The target is the probable transcription termination protein NusA from a Candidatus Bathyarchaeota archaeon, possibly a single domain of it.

Target sequence: MNMSSKSDVKVSWSNQELSYIGFFENATGARVVDCLITNNDKTVFFLLKPEDFERIKNSCKILLQHFSKRIGKEVHVMGFNEDLETFLRQALYPARVLNVQVENGAKGGRVVYVTVSEMDKGKAIGRNGFRIQGIREFAKRHFGVSDVKIR

Starting binder sequence: MSRALAMLFFRNLIRGEPEFAELARELGVEATDEVLEDLADRMEELERRGELTVDSVEEAVREVIREWARRQ

Here is the predicted structure of the unmutated complex.
Amino acid sequence: MNMSSKSDVKVSWSNQELSYIGFFENATGARVVDCLITNNDKTVFFLLKPEDFERIKNSCKILLQHFSKRIGKEVHVMGFNEDLETFLRQALYPARVLNVQVENGAKGGRVVYVTVSEMDKGKAIGRNGFRIQGIREFAKRHFGVSDVKIR
Amino acid sequence: MSRALAMLFFRNLIRGEPEFAELARELGVEATDEVLEDLADRMEELERRGELTVDSVEEAVREVIREWARRQ
């Protein structure tokens, strides 16, 4: 499946999200594309520019733990990619993506079906489903899809 | 952690985190490159020894600020 992001889409952030973005960018030098507070206000996802994510993904653990302590929420990072399938494979790592299929709707109501190996479904969904929830929301915002389903 | 990322992290911690900013101000210690290099060295040693945690990092910041204050 070859679906590109709508990379010029602007998101509207709350004051809290703006504050979190500002702190994160200042602490890491990474450029934040989007920020999502979810899981009943207990989890924050930062979506980062690809090159910034690659630069810090393996070395920001203590930084994320410190920020998590400061704001009292779990903090996670994801890398943006203009290509939907590439974004999903990266976001779902280490779950192995076997196939990505987009079902086109009449008015752009597109549903993305991601096939993972049976033993990786838990990894893909995450505890209480909050991992897939974050991935789904970013996919909706940046690729214009209606849903992302793991099968 | 890269040394550059560590130094940026510590600079922002000392300047932006109320506890550390107040401590640094009270003791007249600025987040100069020399102070930040010292902190980066300590973070690397903590990591090498398997002792890198938020608590040990924060204690290292307090220790470095106080040590630099005494050297003045």

Every structure here, and every statement about binding, comes from computation rather than experiment.

## Trial 1: L8T

We begin with the starting design as our template and make L8T, in the binder's first helix. Computed binding is essentially unchanged. Leucine rests against the target's A27 and T28, while the shorter, more polar threonine reaches only A27. That contact with T28 seems to be dispensable. With nothing gained, we keep L8.

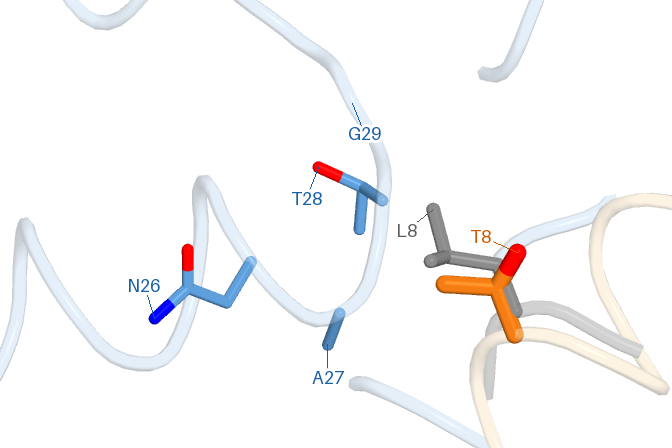
L8T beside target residues N26, A27, T28 and G29, with the old side chain in gray, the new one in orange and the target's residues in blue. Throughout, dashed lines are the polar contacts of just the one model drawn; the text goes by what most predictions agree on, which may be fewer bonds.

## Trial 2: L13Y

Further along the same helix we try L13Y, and the modelled interaction gets weaker. Leucine lies against the target's H66. Tyrosine could in principle stack on a histidine, but this variant has no reliably predicted placement, so we can only guess that the ring fits poorly. L13 stays.

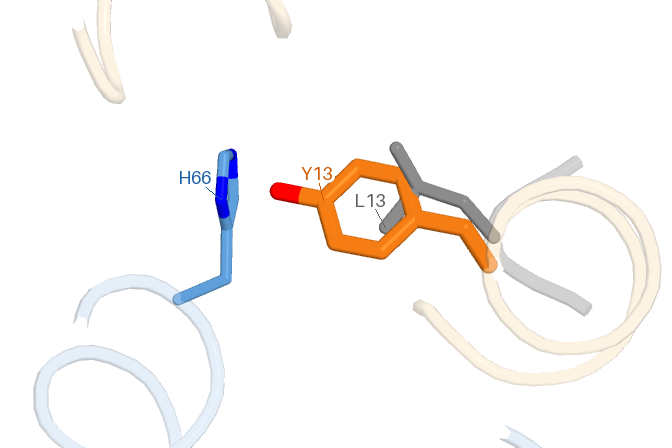
L13Y shown with the target's H66.

## Trial 3: E58R

E58R, in the binder's fourth helix, is strongly disfavored by the calculation. The glutamate forms a salt bridge with the target's K69. The arginine variant cannot be positioned with confidence, but chemistry suggests an explanation: we have removed an attraction and put one positive charge near another. We keep E58.

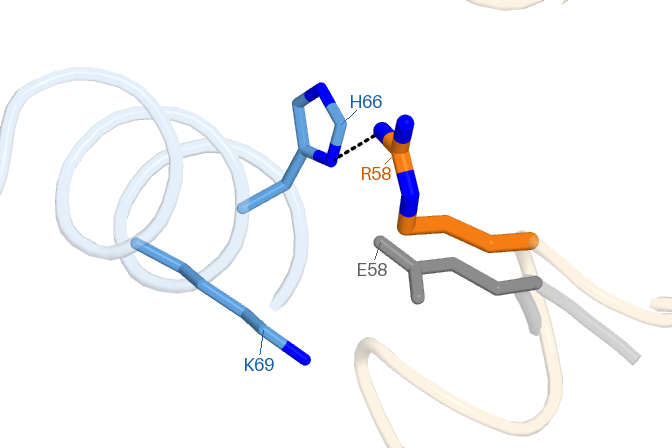
E58R with target residues H66 and K69.

## Trial 4: F9Y

Back in the first helix, F9Y leaves computed binding about where it was. Phenylalanine sits against the target's L63 and H66. Tyrosine keeps both, adds packing on A27 and hydrogen bonds to H66. Its backbone also hydrogen bonds to that of A27, and the binder's V54 picks up the target's K69. The extra contacts bring no clear predicted benefit, so the template keeps F9.

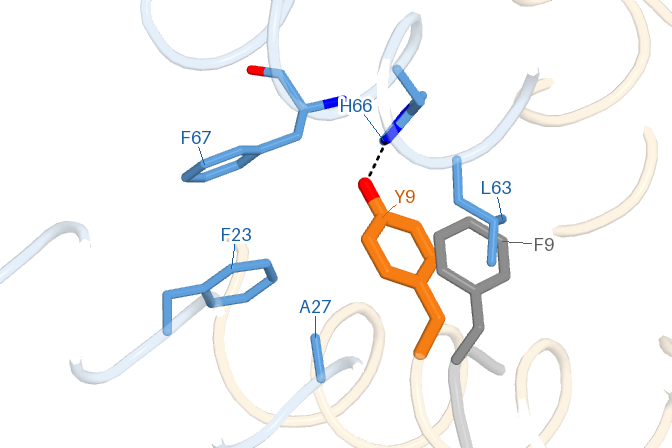
F9Y among target residues F23, A27, L63, H66 and F67.

## Trial 5: F9L

With F9L, computed binding goes down sharply. The prediction settles on no dependable arrangement to replace the phenylalanine's contacts with the target's L63 and H66. Leucine is hydrophobic too, so greasiness alone seems insufficient. Since tyrosine is tolerated, the size or flat face of a ring probably matters. F9 remains.

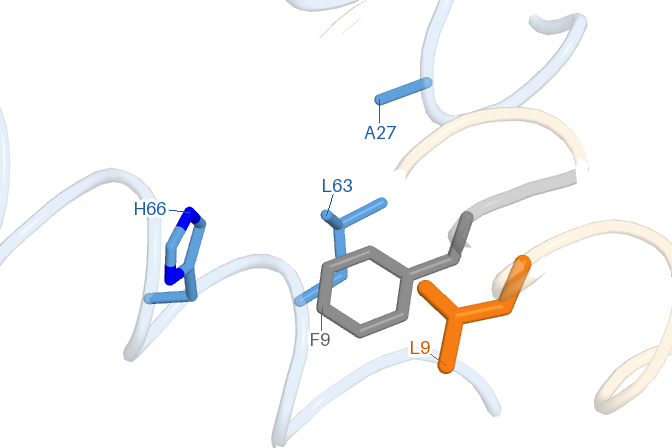
F9L with target residues A27, L63 and H66.

## Trial 6: N12L

N12L, also in the first helix, is expected to reduce affinity. Asparagine touches the target's N26 and A27 and hydrogen bonds to the backbone of N26. The leucine variant's placement is uncertain, but its side chain cannot make such a bond and may leave a polar group without a partner. We keep N12.

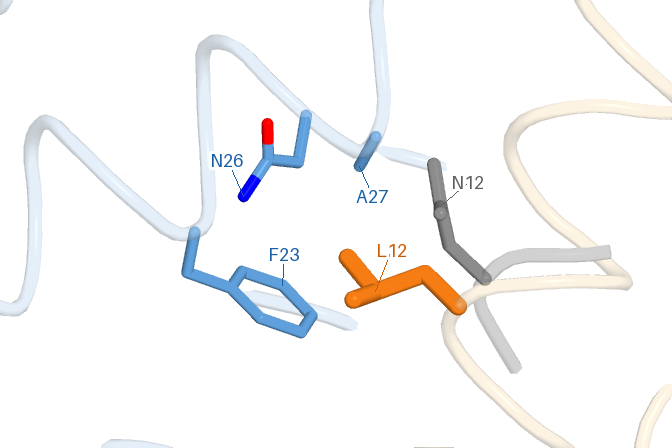
N12L beside target residues F23, N26 and A27.

## Trial 7: L13K

The calculation disfavors L13K. Leucine's contact with the target's H66 gives way to a model too uncertain to interpret. With both an aromatic and a long, charged replacement faring worse, a reasonable inference is that this spot suits a nonpolar side chain of moderate size. The template is unchanged.

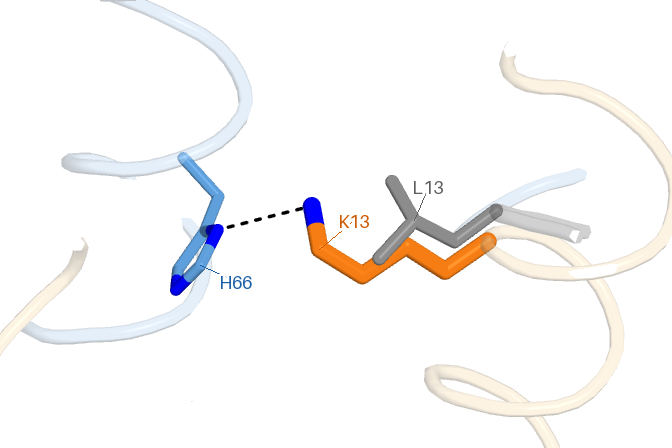
L13K next to the target's H66.

## Trial 8: E22R

E22R reverses a charge in the binder's second helix, and the modelled interaction is about as strong as before. Neither side chain makes lasting contact with the target. Compare the same swap at binder position 58: charge appears to matter where there is a partner within reach. E22 stays.

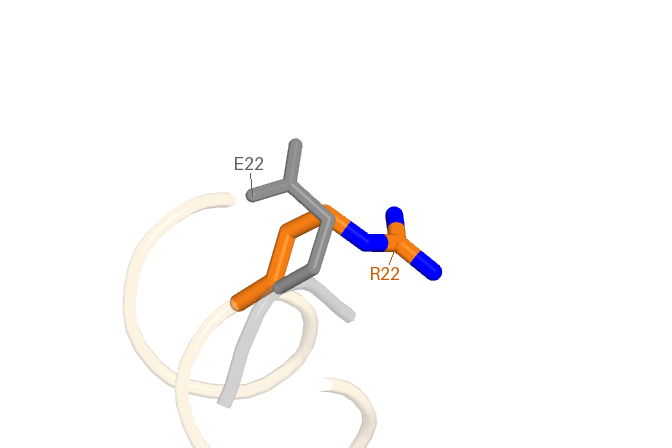
E22R, with no target residue close enough to be drawn.

## Trial 9: N12V

Computed binding goes down with N12V. Valine cannot reproduce asparagine's hydrogen bond to the backbone of the target's N26, and the complex is not confidently placed. Valine is also a mediocre helix former, but leucine is a good one and fares worse than asparagine too. Lost polarity is the simpler shared explanation, and we retain N12.

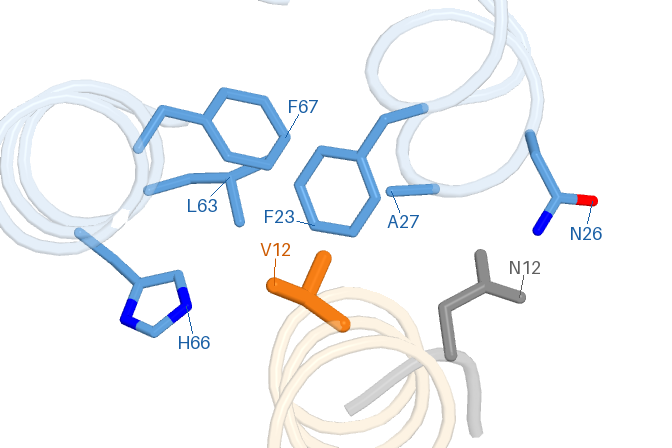
N12V with target residues F23, N26, A27, L63, H66 and F67.

## Trial 10: E58Q

With E58Q, the modelled interaction gets weaker. Glutamine has nearly the shape of glutamate but lacks the charge for a salt bridge to the target's K69. There is no trustworthy model of its contacts, yet the pattern is instructive: removing the negative charge hurts, and reversing it hurts more. The acid itself is probably what counts, and it stays.

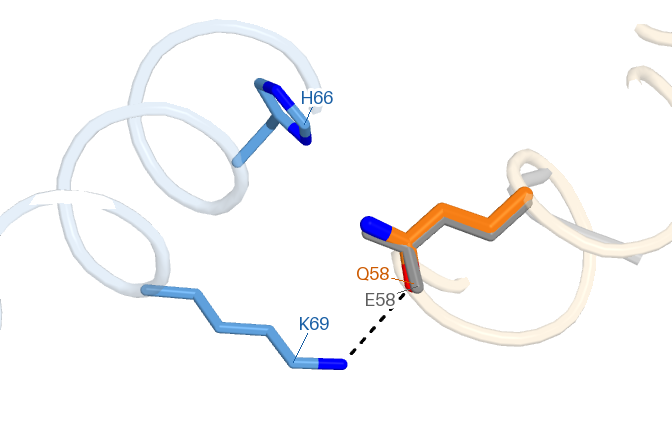
E58Q near target residues H66 and K69.

## Trial 11: E17D

E17D, in the loop after the binder's first helix, is expected to enhance affinity greatly. Glutamate leans on the target's R70 and forms a salt bridge with it. Aspartate, one carbon shorter, instead hydrogen bonds to the target's H66 in this model.

The changes spread across the interface. The binder's M1 and V57 now meet the target's I62, and its V54 reaches the target's K69, although its N12 loses the hydrogen bond to the backbone of the target's N26. The shorter acid may let the whole binder settle more snugly, so we cannot credit one bond alone. This design becomes the template.

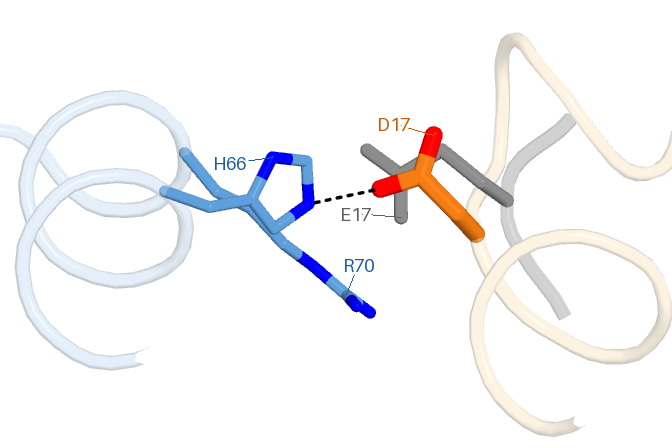
E17D with target residues H66 and R70.

## Trial 12: F9Y

We try F9Y on the template carrying D17, and it is disfavored by the calculation. Tyrosine keeps phenylalanine's contacts with the target's L63 and H66 and adds F23 and A27. It hydrogen bonds to H66 and to the backbone of F67, and its own backbone bonds to that of A27. The binder's E58 also gains contacts with the target's H66, K69 and R70.

However, the binder's D17 loses its hydrogen bond to H66, while its M1 and L5 part from the target's I62 and S59, respectively. Perhaps tyrosine competes with D17 for the histidine, which would explain why the same mutation is neutral in the starting design. We keep F9.

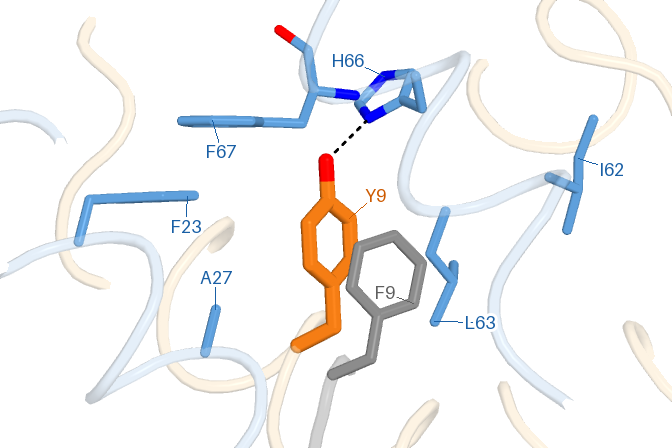
F9Y among target residues F23, A27, I62, L63, H66 and F67.

## Trial 13: G16H

With G16H, at the end of the binder's first helix, computed binding goes up. Glycine only grazes the target's R70, and histidine has no persistent target contact. The visible gain is elsewhere, as the binder's E58 comes to rest on the target's H66. Replacing a flexible glycine might steady the neighboring loop, but the contacts do not really explain the result. The template now carries G16H+E17D.

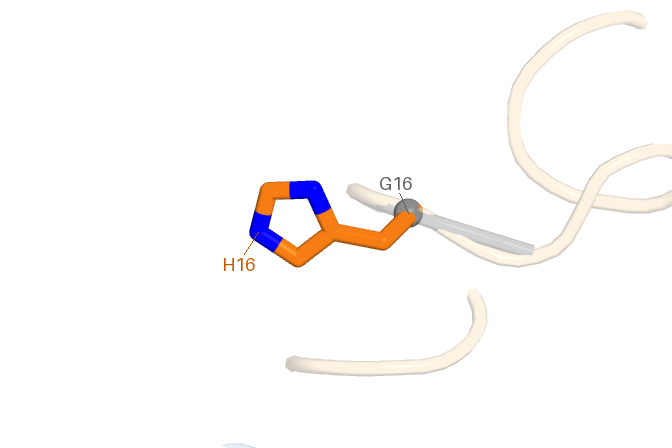
G16H, with no target residue near enough to be shown.

## Trial 14: F9W

F9W makes no appreciable difference to computed binding. Tryptophan preserves the packing on the target's L63 and H66, extends to I62, and makes a backbone hydrogen bond with A27. Meanwhile the binder's M1 loses the target's I62, and its V54 loses the target's K69. A larger ring seems to fit, with gains and losses roughly cancelling. F9 stays.

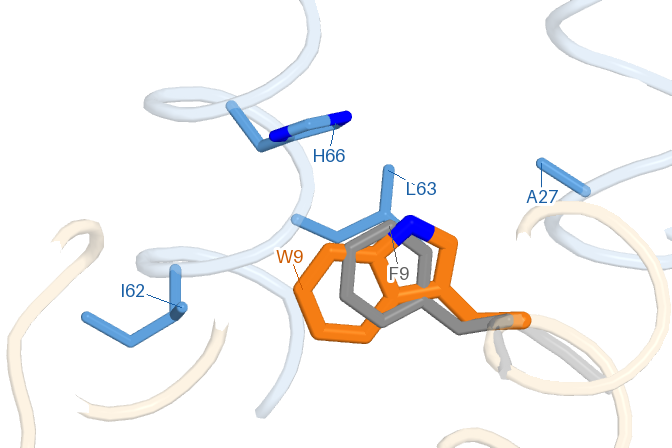
F9W with target residues A27, I62, L63 and H66.

## Trial 15: V54N

In the binder's fourth helix, V54N is expected to reduce affinity. Valine nestles against the target's Q65, H66 and K69, whereas asparagine only brushes these residues and I62. The binder also loses the salt bridge from its D55 to K69, the contact of its E58 with H66, and that of its M1 with the target's L63. Even polar target residues offer carbon surfaces, and valine probably covers them better. We keep V54.

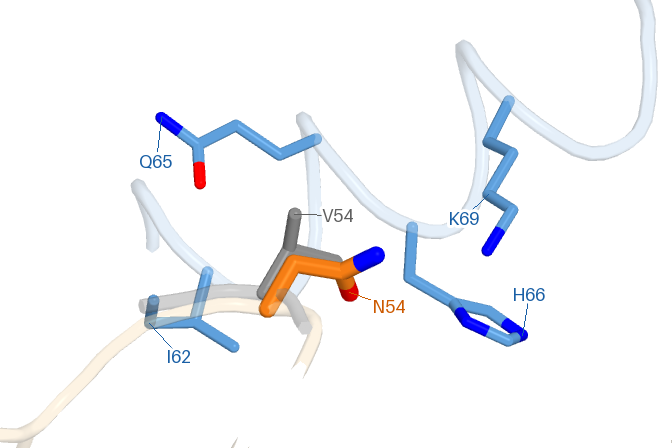
V54N beside target residues I62, Q65, H66 and K69.

## Trial 16: N12S

The calculation favors N12S. In the current template, asparagine touches only the target's A27. Serine keeps that contact and also lies against the target's N26 and hydrogen bonds to it. A small hydroxyl side chain seems to suit this arrangement better than the longer amide, while supplying the polarity that leucine and valine lack. The template becomes N12S+G16H+E17D.

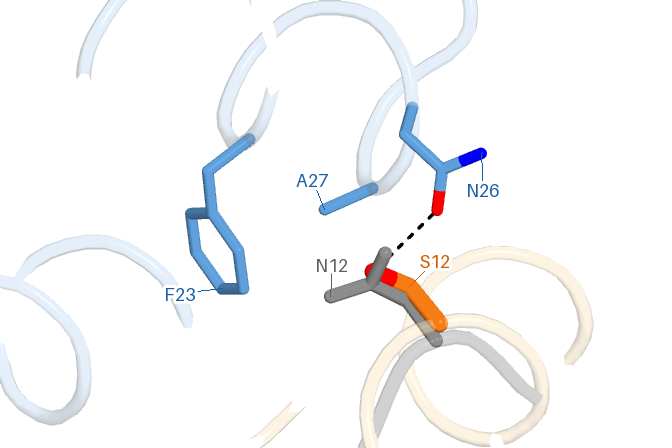
N12S with target residues F23, N26 and A27.

## Trial 17: V54Y

The modelled interaction gets weaker with V54Y. Tyrosine touches the same target residues as valine: Q65, H66 and K69. But the binder's D55 loses its salt bridge to K69, its E58 comes off H66, and its S12 no longer packs against the target's N26. Asparagine at position 54 costs the same D55 and E58 contacts, which suggests that a compact, nonpolar valine helps position its neighbors. V54 remains.

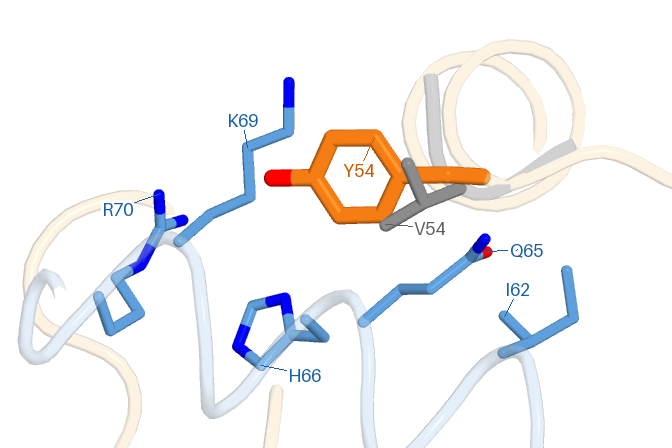
V54Y among target residues I62, Q65, H66, K69 and R70.

## Trial 18: S2K

S2K, at the binder's N-terminus, is neither favored nor disfavored. Serine and lysine both just skim the target's S59, and the added charge finds no partner. This position appears peripheral, and we keep S2.

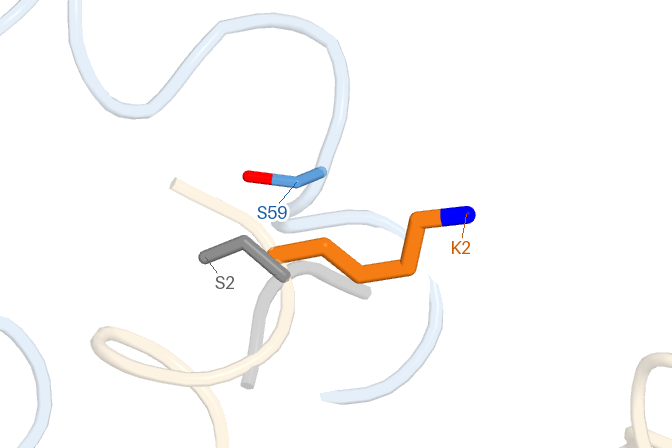
S2K next to the target's S59.

## Trial 19: F9L

We make F9L in the current template, and computed binding goes down steeply. Phenylalanine contacts the target's L63 and H66, with a backbone hydrogen bond to A27. Leucine holds on to L63 alone. The binder's L5 loses the target's T28 and C60, and its S12 loses the hydrogen bond to the target's N26.

New contacts, from the binder's H16 to N26 and its F20 to H66, do not compensate. The ring probably helps seat the whole first helix, and F9 stays.

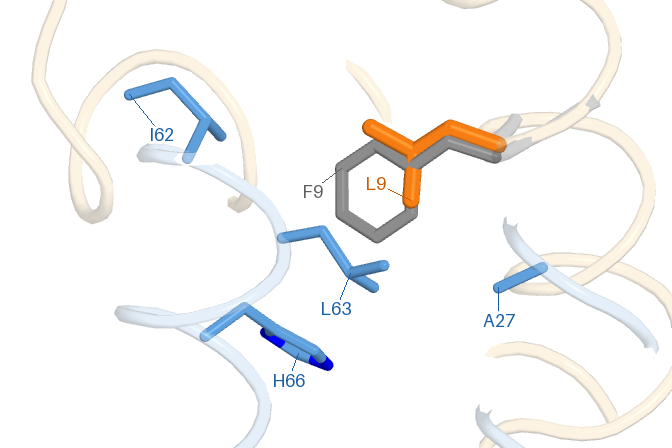
F9L with target residues A27, I62, L63 and H66.

## The final design

The best design overall carries N12S+G16H+E17D. Its computed binding is far stronger than that of the start, and its interface is predicted with confidence.

Final binder sequence: MSRALAMLFFRSLIRHDPEFAELARELGVEATDEVLEDLADRMEELERRGELTVDSVEEAVREVIREWARRQ

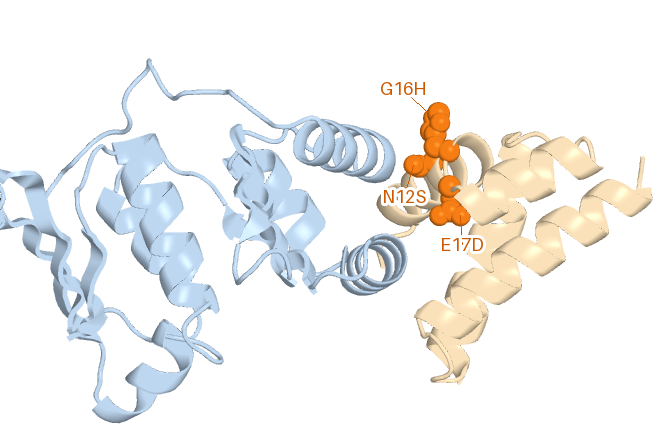
The whole final complex, with the target in pale blue, the binder in pale orange and the side chains that differ from the start as orange spheres.

So what does this target want? The predictions favor an aromatic ring at binder position 9, against the target's L63 and H66. Phenylalanine serves well and tryptophan about equally, while tyrosine depends on its surroundings. They also favor leucine at binder position 13, against H66, and valine at 54, against the target's Q65, H66 and K69. The binder's M1, L5, L52 and V57 add nonpolar packing, with L5 on the target's T28, I56, S59 and C60 and the others on I62, though none of these is mutated here.

Around that packing, the predictions favor acids facing the target's H66, K69 and R70. In the final model, the binder's D17 and E58 both hydrogen bond to H66. Its D17 and E19 form salt bridges with R70, and its D55 and E58 with K69. Aspartate is much preferred to glutamate at binder position 17, and serine is preferred at 12, where it hydrogen bonds to the target's N26. Histidine at binder position 16 seems to help indirectly, while positions 2, 8 and 22 tolerate the mutations tried.

Above all, the predictions argue against losing the ring at binder position 9 or reversing the charge at 58. They also disfavor neutralizing 58, placing leucine or valine at 12, tyrosine or lysine at 13, and asparagine or tyrosine at 54. What they favor are side chains that fit their own site while leaving their neighbors' contacts intact.